Nanobody changes against a bacterial topoisomerase II

The target is topoisomerase II from Gammaproteobacteria, possibly a single domain: MSQRIVVDIHLSAEEYLRYYRGEIKLVQATSVDGRRVRFPANVLQHVIGHDGIHGRYAIEFDGDGRFQSIKRVD

The starting nanobody, numbered sequentially rather than by an antibody scheme: EVQLVESGGGLVQPGGSLRLSCAASGGTVSLGVIGWFRQAPGKEREFVAAILVSIGLTAYADSVKGRFTISADNSKNTAYLQMNSLKPEDTAVYYCAKFRDFGYDDWGQGTLVTVSS

All structures and binding outcomes here are computed, and none has been checked by experiment.

Problem: In round 1, does pairing p.Leu57Tyr with p.Tyr104Asp do anything to predicted binding?

Solution: Yes, it weakens it, so the starting design stays the parent, meaning the best so far. There, CDR2's Leu57 rests against target Ala13 and Leu17, while CDR3's Tyr104 touches target Tyr20 and hydrogen-bonds to its backbone. The variant cannot be placed reliably, leaving the cause open.

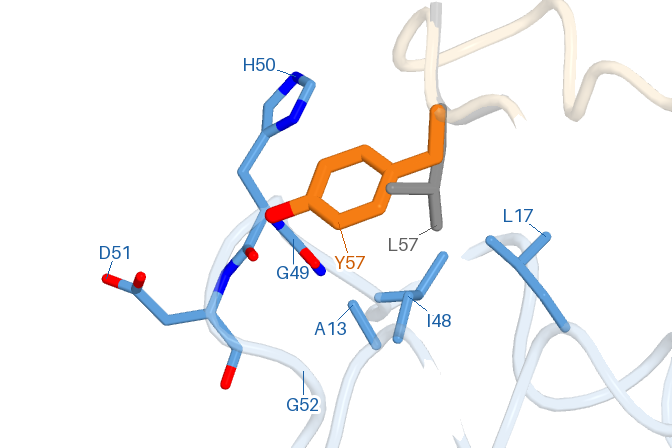
The change p.Leu57Tyr is overlaid on the parent's pose near target Ala13 and Leu17, with the old side chain gray, the new orange and target residues blue. Only one of the repeated predictions is pictured each time, with dashes for its possible hydrogen bonds; a bond that most other predictions lack is treated as absent in the text.

Problem: Round 2's p.Ser54Arg and p.Phe102Asn would impair recognition of the target. True?

Solution: Not true; predicted recognition improves, and both are kept. In CDR2, Ser54 only grazes target Gln45, whereas the longer arginine hydrogen-bonds to the backbone of target Gln45 and Ile48 and leans on His46. CDR3's position 102 trades packing against target Leu26 and Pro40 for a backbone hydrogen bond to Lys25. Either change could be responsible.

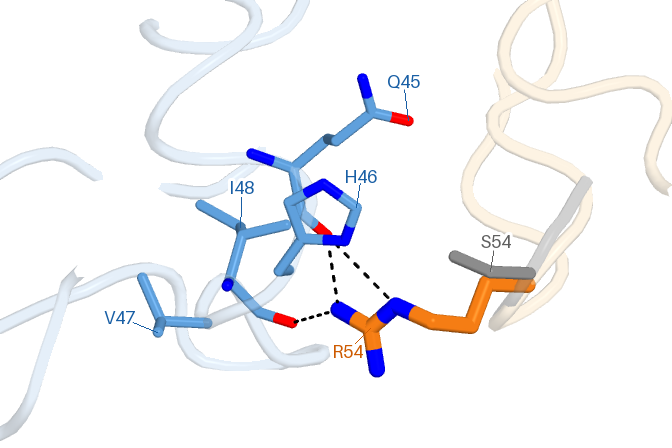
The change p.Ser54Arg appears with target Gln45, His46 and Ile48.

Problem: Would round 3's p.Leu52Phe hurt how this binder sticks?

Solution: Yes, it is predicted to hurt, and the parent stays. CDR2's Leu52 brushes target Tyr16, Gln45 and Ile48. Phenylalanine yields no dependable pose; perhaps its rigid ring does not fit here.

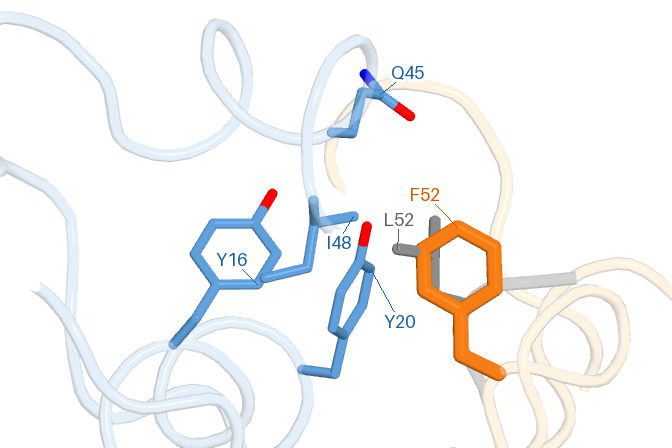
The change p.Leu52Phe appears with target Tyr16, Gln45 and Ile48.

Problem: Does round 4's p.Phe99Ser leave binding unchanged?

Solution: No, modelled binding goes up, and serine is carried forward. This CDR3 position still touches target Tyr20 and now hydrogen-bonds to target Asn42, which also gains a bond from the binder's Asp101 backbone. A small polar residue seems to suit this polar neighbour better than a ring.

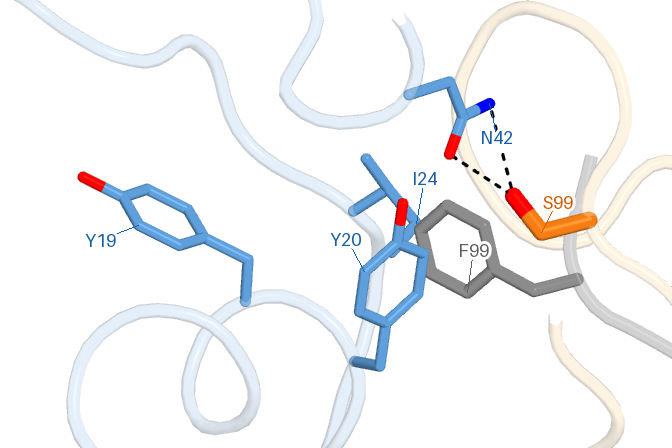
The change p.Phe99Ser appears with target Tyr20 and Asn42.

Problem: Do round 5's p.Ile55Asn and p.Tyr104Trp weaken the interaction?

Solution: Yes, the predicted interaction weakens, so neither is kept. CDR2's position 55 gains a hydrogen bond to the target's Ile48 backbone but stops packing against Gly49 and His50. Tryptophan reproduces tyrosine's contacts, while binder Arg54 leaves target His46. Lost packing may outweigh the added bond.

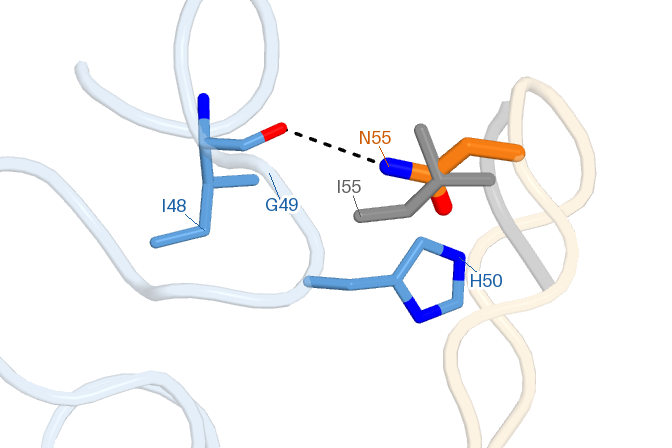
The change p.Ile55Asn appears with target Ile48, Gly49 and His50.

Problem: Relative to the parent, would round 6's p.Gly35Arg and p.Tyr104Gly be expected to raise or lower binding?

Solution: Raise it, most likely, and both enter the parent. Where CDR1's glycine has no lasting contact, arginine hydrogen-bonds to the backbone of target Tyr20 and Gly22 and lies against Tyr20 and Ile24. Position 104 lets go of the target, while binder Val33, Leu52 and Asp101 engage target Gln45. Arginine may take over tyrosine's role, with glycine making room.

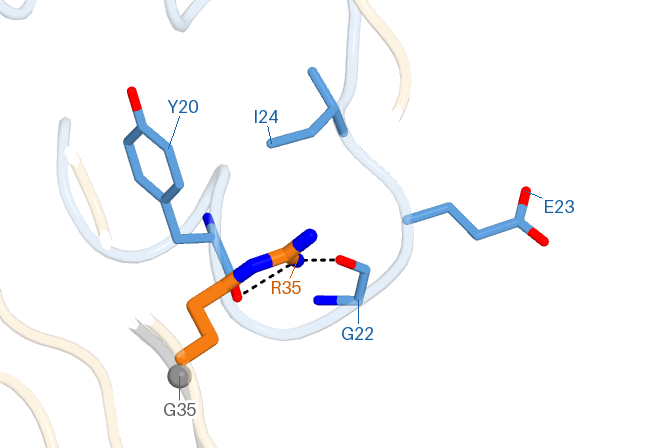
The change p.Gly35Arg appears with target Tyr20, Gly22 and Ile24.

Problem: In round 7, do p.Val33His and p.Arg54Met do anything to predicted binding?

Solution: Yes, they weaken it greatly and are discarded. The parent's Val33, in CDR1, nestles against target Tyr20 and Gln45. Histidine is bulkier, and methionine cannot supply Arg54's side-chain hydrogen bonds, but without a trustworthy pose these remain possible explanations only.

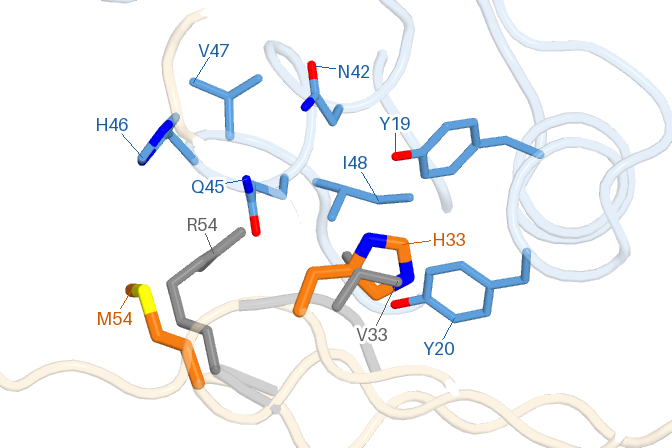
The changes p.Val33His and p.Arg54Met appear with target Tyr20, Gln45 and Ile48.

Problem: Round 8's p.Val33Lys and p.Asn102Glu would impair recognition. True?

Solution: True, predicted recognition suffers badly, and the parent stands. Lysine keeps target Tyr20 and hydrogen-bonds to Asn42 but loses Gln45. Binder Asn102 by now touches target Arg66 and Phe67 and bonds to the Phe67 backbone; glutamate retains only the Arg66 contact. Unlike asparagine, its charged side chain cannot donate a hydrogen bond, which may matter.

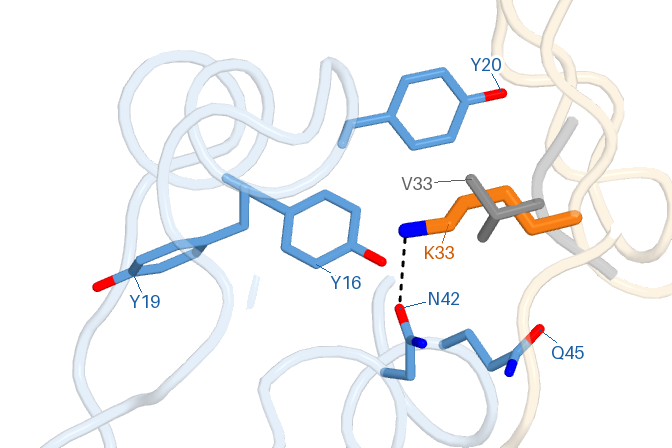
The change p.Val33Lys appears with target Tyr20, Asn42 and Gln45.

Problem: Would round 9's p.Ile55Gly and p.Asp101Arg hurt binding?

Solution: Yes, they are predicted to hurt severely and are dropped. Glycine gives up isoleucine's hold on target Ile48 through His50, merely skimming His50. In CDR3, arginine keeps target His46 but loses aspartate's bond to Gln45 and contact with Phe67. A new salt bridge from binder Arg45 to target Glu23 apparently cannot compensate.

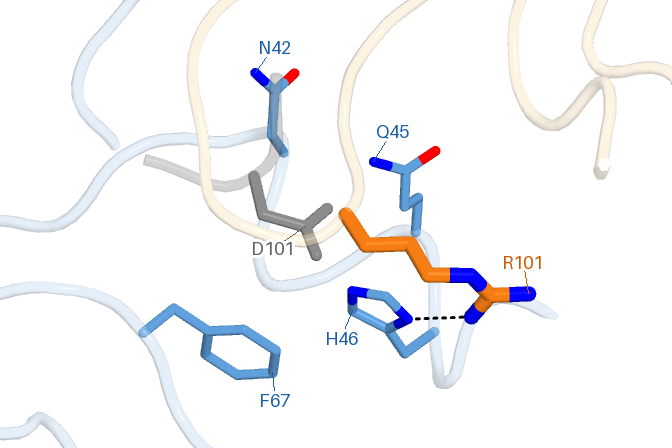
The change p.Asp101Arg appears with target Gln45, His46 and Phe67.

Problem: Do round 10's p.Leu52Asp and p.Asn102Leu leave binding unchanged?

Solution: No, computed binding falls steeply, so the parent remains. No convincing pose emerges. Aspartate puts charge where leucine meets target Gln45, and leucine at 102 cannot make asparagine's side-chain bond to the target's Phe67 backbone; either could be costly.

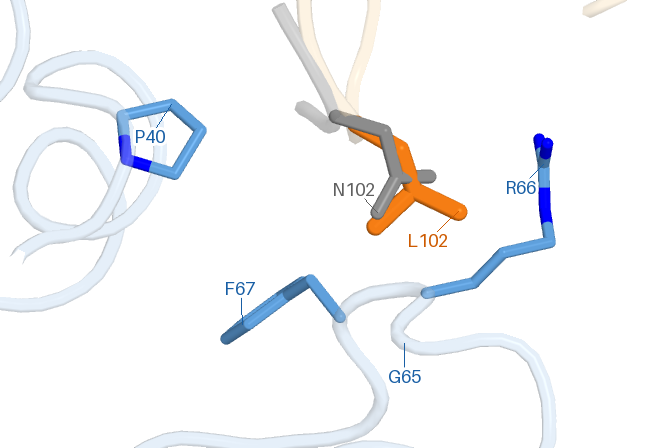
The change p.Asn102Leu is overlaid on the parent's pose near target Arg66 and Phe67.

Problem: Do round 11's p.Ala50Pro and p.Asp101Asn weaken the interaction?

Solution: No, the predicted interaction is essentially unaffected, and the parent is retained. CDR2's position 50 stays marginal to the interface, and binder Tyr60 loses its backbone bond to target Arg21. Asparagine preserves aspartate's hydrogen bonds to target Gln45 and His46, suggesting that these matter more than the negative charge.

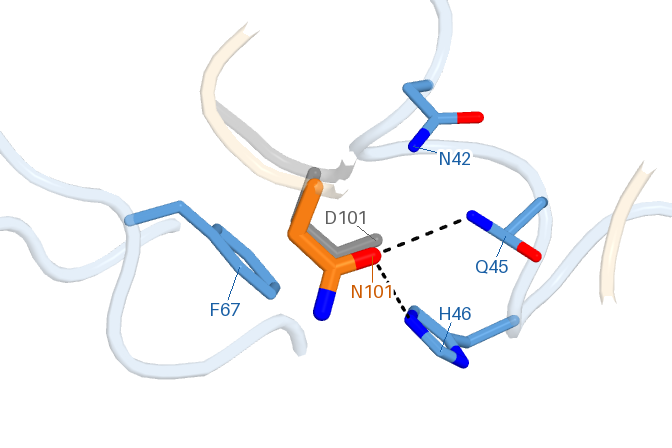
The change p.Asp101Asn appears with target Gln45, His46 and Phe67.

Problem: Would round 12's p.Leu57Val be expected to raise or lower binding?

Solution: Lower it, most likely, so leucine stays. Leucine spans target Ala13, Leu17 and Ile48, whereas valine reaches only Leu17. It is probably too short to cover this hydrophobic patch.

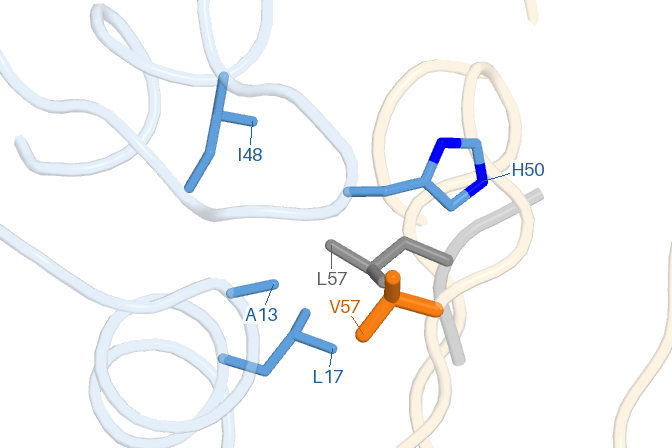
The change p.Leu57Val appears with target Ala13, Leu17 and Ile48.

Problem: In round 13, do p.Val33Ile and p.Ile55Ala do anything to predicted binding?

Solution: Yes, they weaken it sharply, and neither survives. Isoleucine at 33 adds target Tyr16 to valine's contacts, but alanine at 55 keeps only the backbone bond to target His50. Binder Leu52, Leu57 and Asp101 also shed contacts. Shortening position 55 is a plausible cause, though crowding at 33 could contribute.

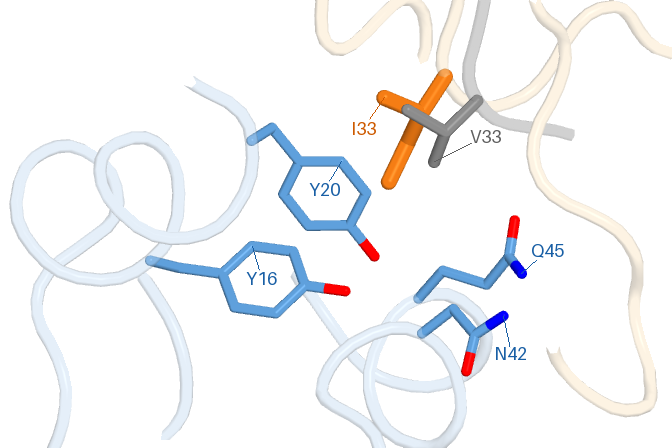
The change p.Val33Ile appears with target Tyr16, Tyr20 and Gln45.

Problem: Round 14's p.Leu52Lys and p.Ile55Thr would impair recognition. True?

Solution: True, predicted recognition is heavily impaired, and the parent holds. The model finds no reliable placement. Both changes put polar groups where hydrophobic side chains meet target Gln45 and Ile48 through His50, which may undermine CDR2's packing.

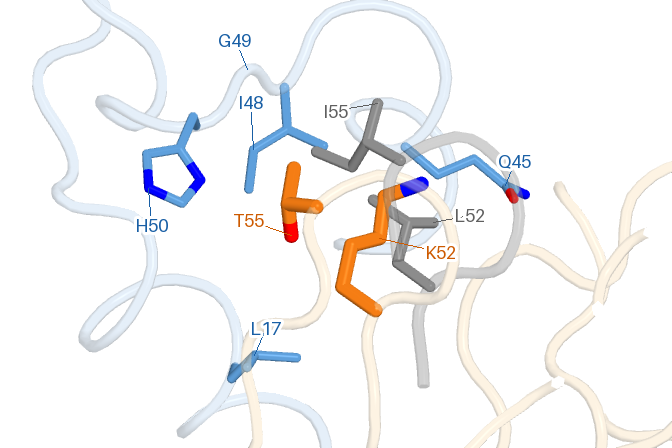
The changes p.Leu52Lys and p.Ile55Thr appear with target Gln45, Ile48 and His50.

Problem: Would round 15's p.Ser99Ile hurt binding?

Solution: Yes, it is predicted to hurt, and serine stays. Serine touches target Ile24 and bonds through its backbone to Asn42. Isoleucine contacts target Tyr20, Lys25 and Asn42 without that bond. Target Lys25 forms a salt bridge with binder Asp105 but also approaches the like-charged binder Arg35. As with phenylalanine, hydrophobic bulk seems less suitable here.

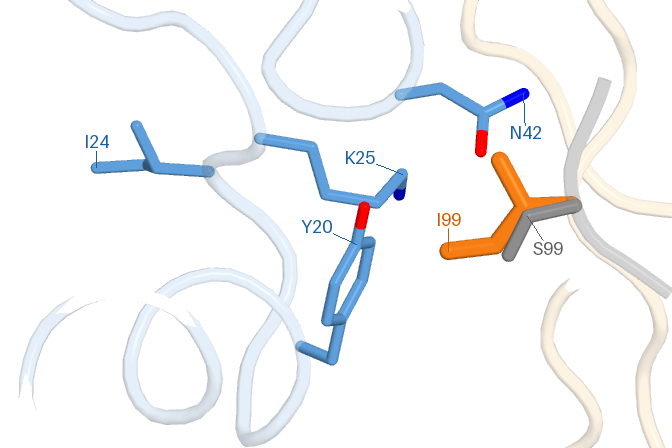
The change p.Ser99Ile appears with target Tyr20, Lys25 and Asn42.

Problem: Do round 16's p.Arg35Tyr and p.Arg54Tyr leave binding unchanged?

Solution: No, predicted binding drops a long way, and both arginines stay. The tyrosines rest against target Tyr20 and His46 respectively, but neither reproduces arginine's bonds to the target backbone. New hydrogen bonds from CDR3 apparently fail to make up the loss.

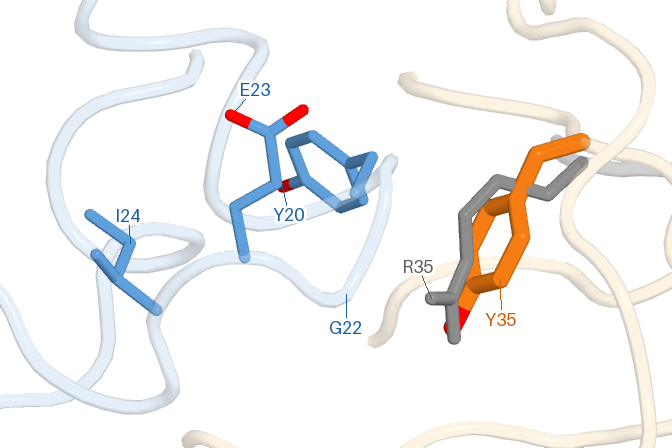
The change p.Arg35Tyr appears with target Tyr20, Gly22 and Ile24.

Problem: Do round 17's p.Leu31Met and p.Asp105Ser weaken the interaction?

Solution: No, the modelled interaction tightens, and both are adopted. Local contacts do not explain why: CDR1's position 31 makes no lasting contact, and CDR3's position 105 still just brushes target Ile24. The effect may be indirect. Binder Phe37 meets target Arg21, and binder Ser99 and Arg100 bond to target Gln45 as Val33 and Leu52 of the binder withdraw from it.

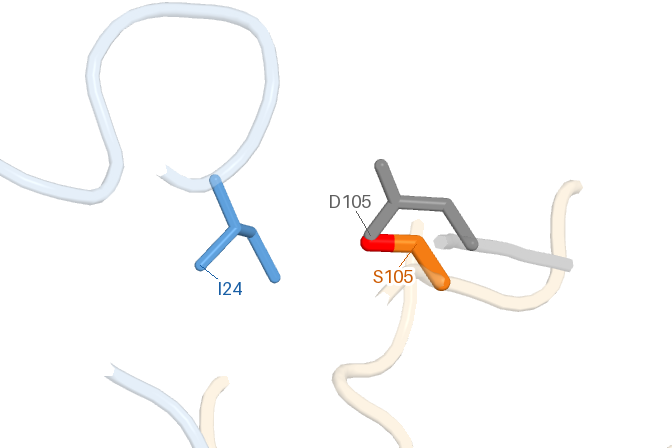
The change p.Asp105Ser appears with target Ile24.

Problem: Would round 18's p.Arg35His and p.Arg100Asn be expected to raise or lower binding?

Solution: Lower it greatly, most likely, so both are rejected. Histidine touches target Tyr20 but loses Ile24 and the bonds to the Tyr20 and Gly22 backbone, perhaps for lack of reach. CDR3's position 100 keeps its backbone bond to target Asn42 but loses the one to Gln45.

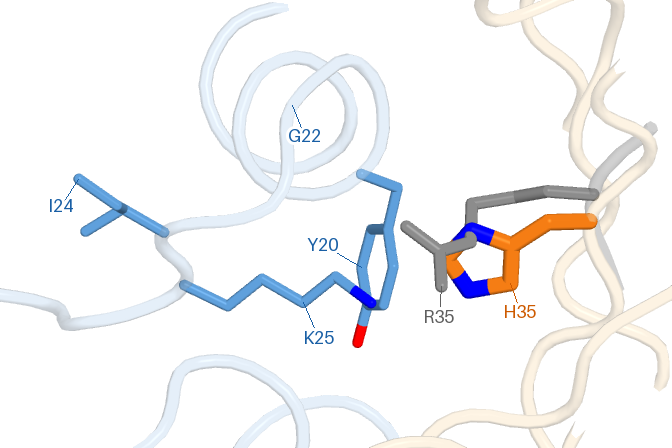
The change p.Arg35His appears with target Tyr20, Gly22 and Ile24.

The best design is round 17's, with a confidently modelled interface and far better predicted binding than the start: EVQLVESGGGLVQPGGSLRLSCAASGGTVSMGVIRWFRQAPGKEREFVAAILVRIGLTAYADSVKGRFTISADNSKNTAYLQMNSLKPEDTAVYYCAKSRDNGGSDWGQGTLVTVSS

It carries p.Leu31Met, p.Gly35Arg, p.Ser54Arg, p.Phe99Ser, p.Phe102Asn, p.Tyr104Gly and p.Asp105Ser.

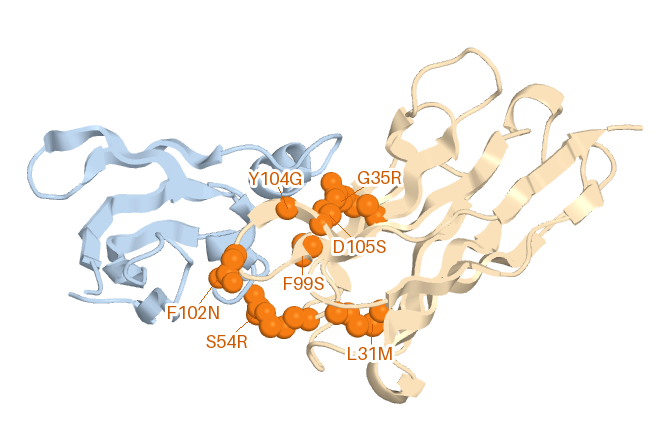
The final complex shows the target in pale blue, the binder in pale orange and the changed side chains as orange spheres.

The predictions favor long hydrogen-bond donors at binder positions 35 and 54, where arginines reach the target backbone at Tyr20 and Gly22, and at Gln45 and Ile48. They favor aliphatic packing around these: binder Val33 on target Tyr20, Ile55 on target Gly49 and His50, and Leu57 on target Ala13 and Leu17. The framework's Phe37, Phe47 and Tyr60 engage target Arg21.

In CDR3, the predictions prefer compact polar residues facing target Asn42, Gln45, His46 and Phe67: serine at 99, aspartate or perhaps asparagine at 101, and asparagine at 102, with glycine at 104 accompanying Arg35.

The clearest things to avoid, each tested alone, are phenylalanine at 52, valine at 57 and large hydrophobic residues at 99. Charge at 52, smaller or polar residues at 55, larger ones at 33 and replacing the arginines at 35 or 54 also fare poorly in the predictions, though only in paired changes, so their individual costs remain uncertain.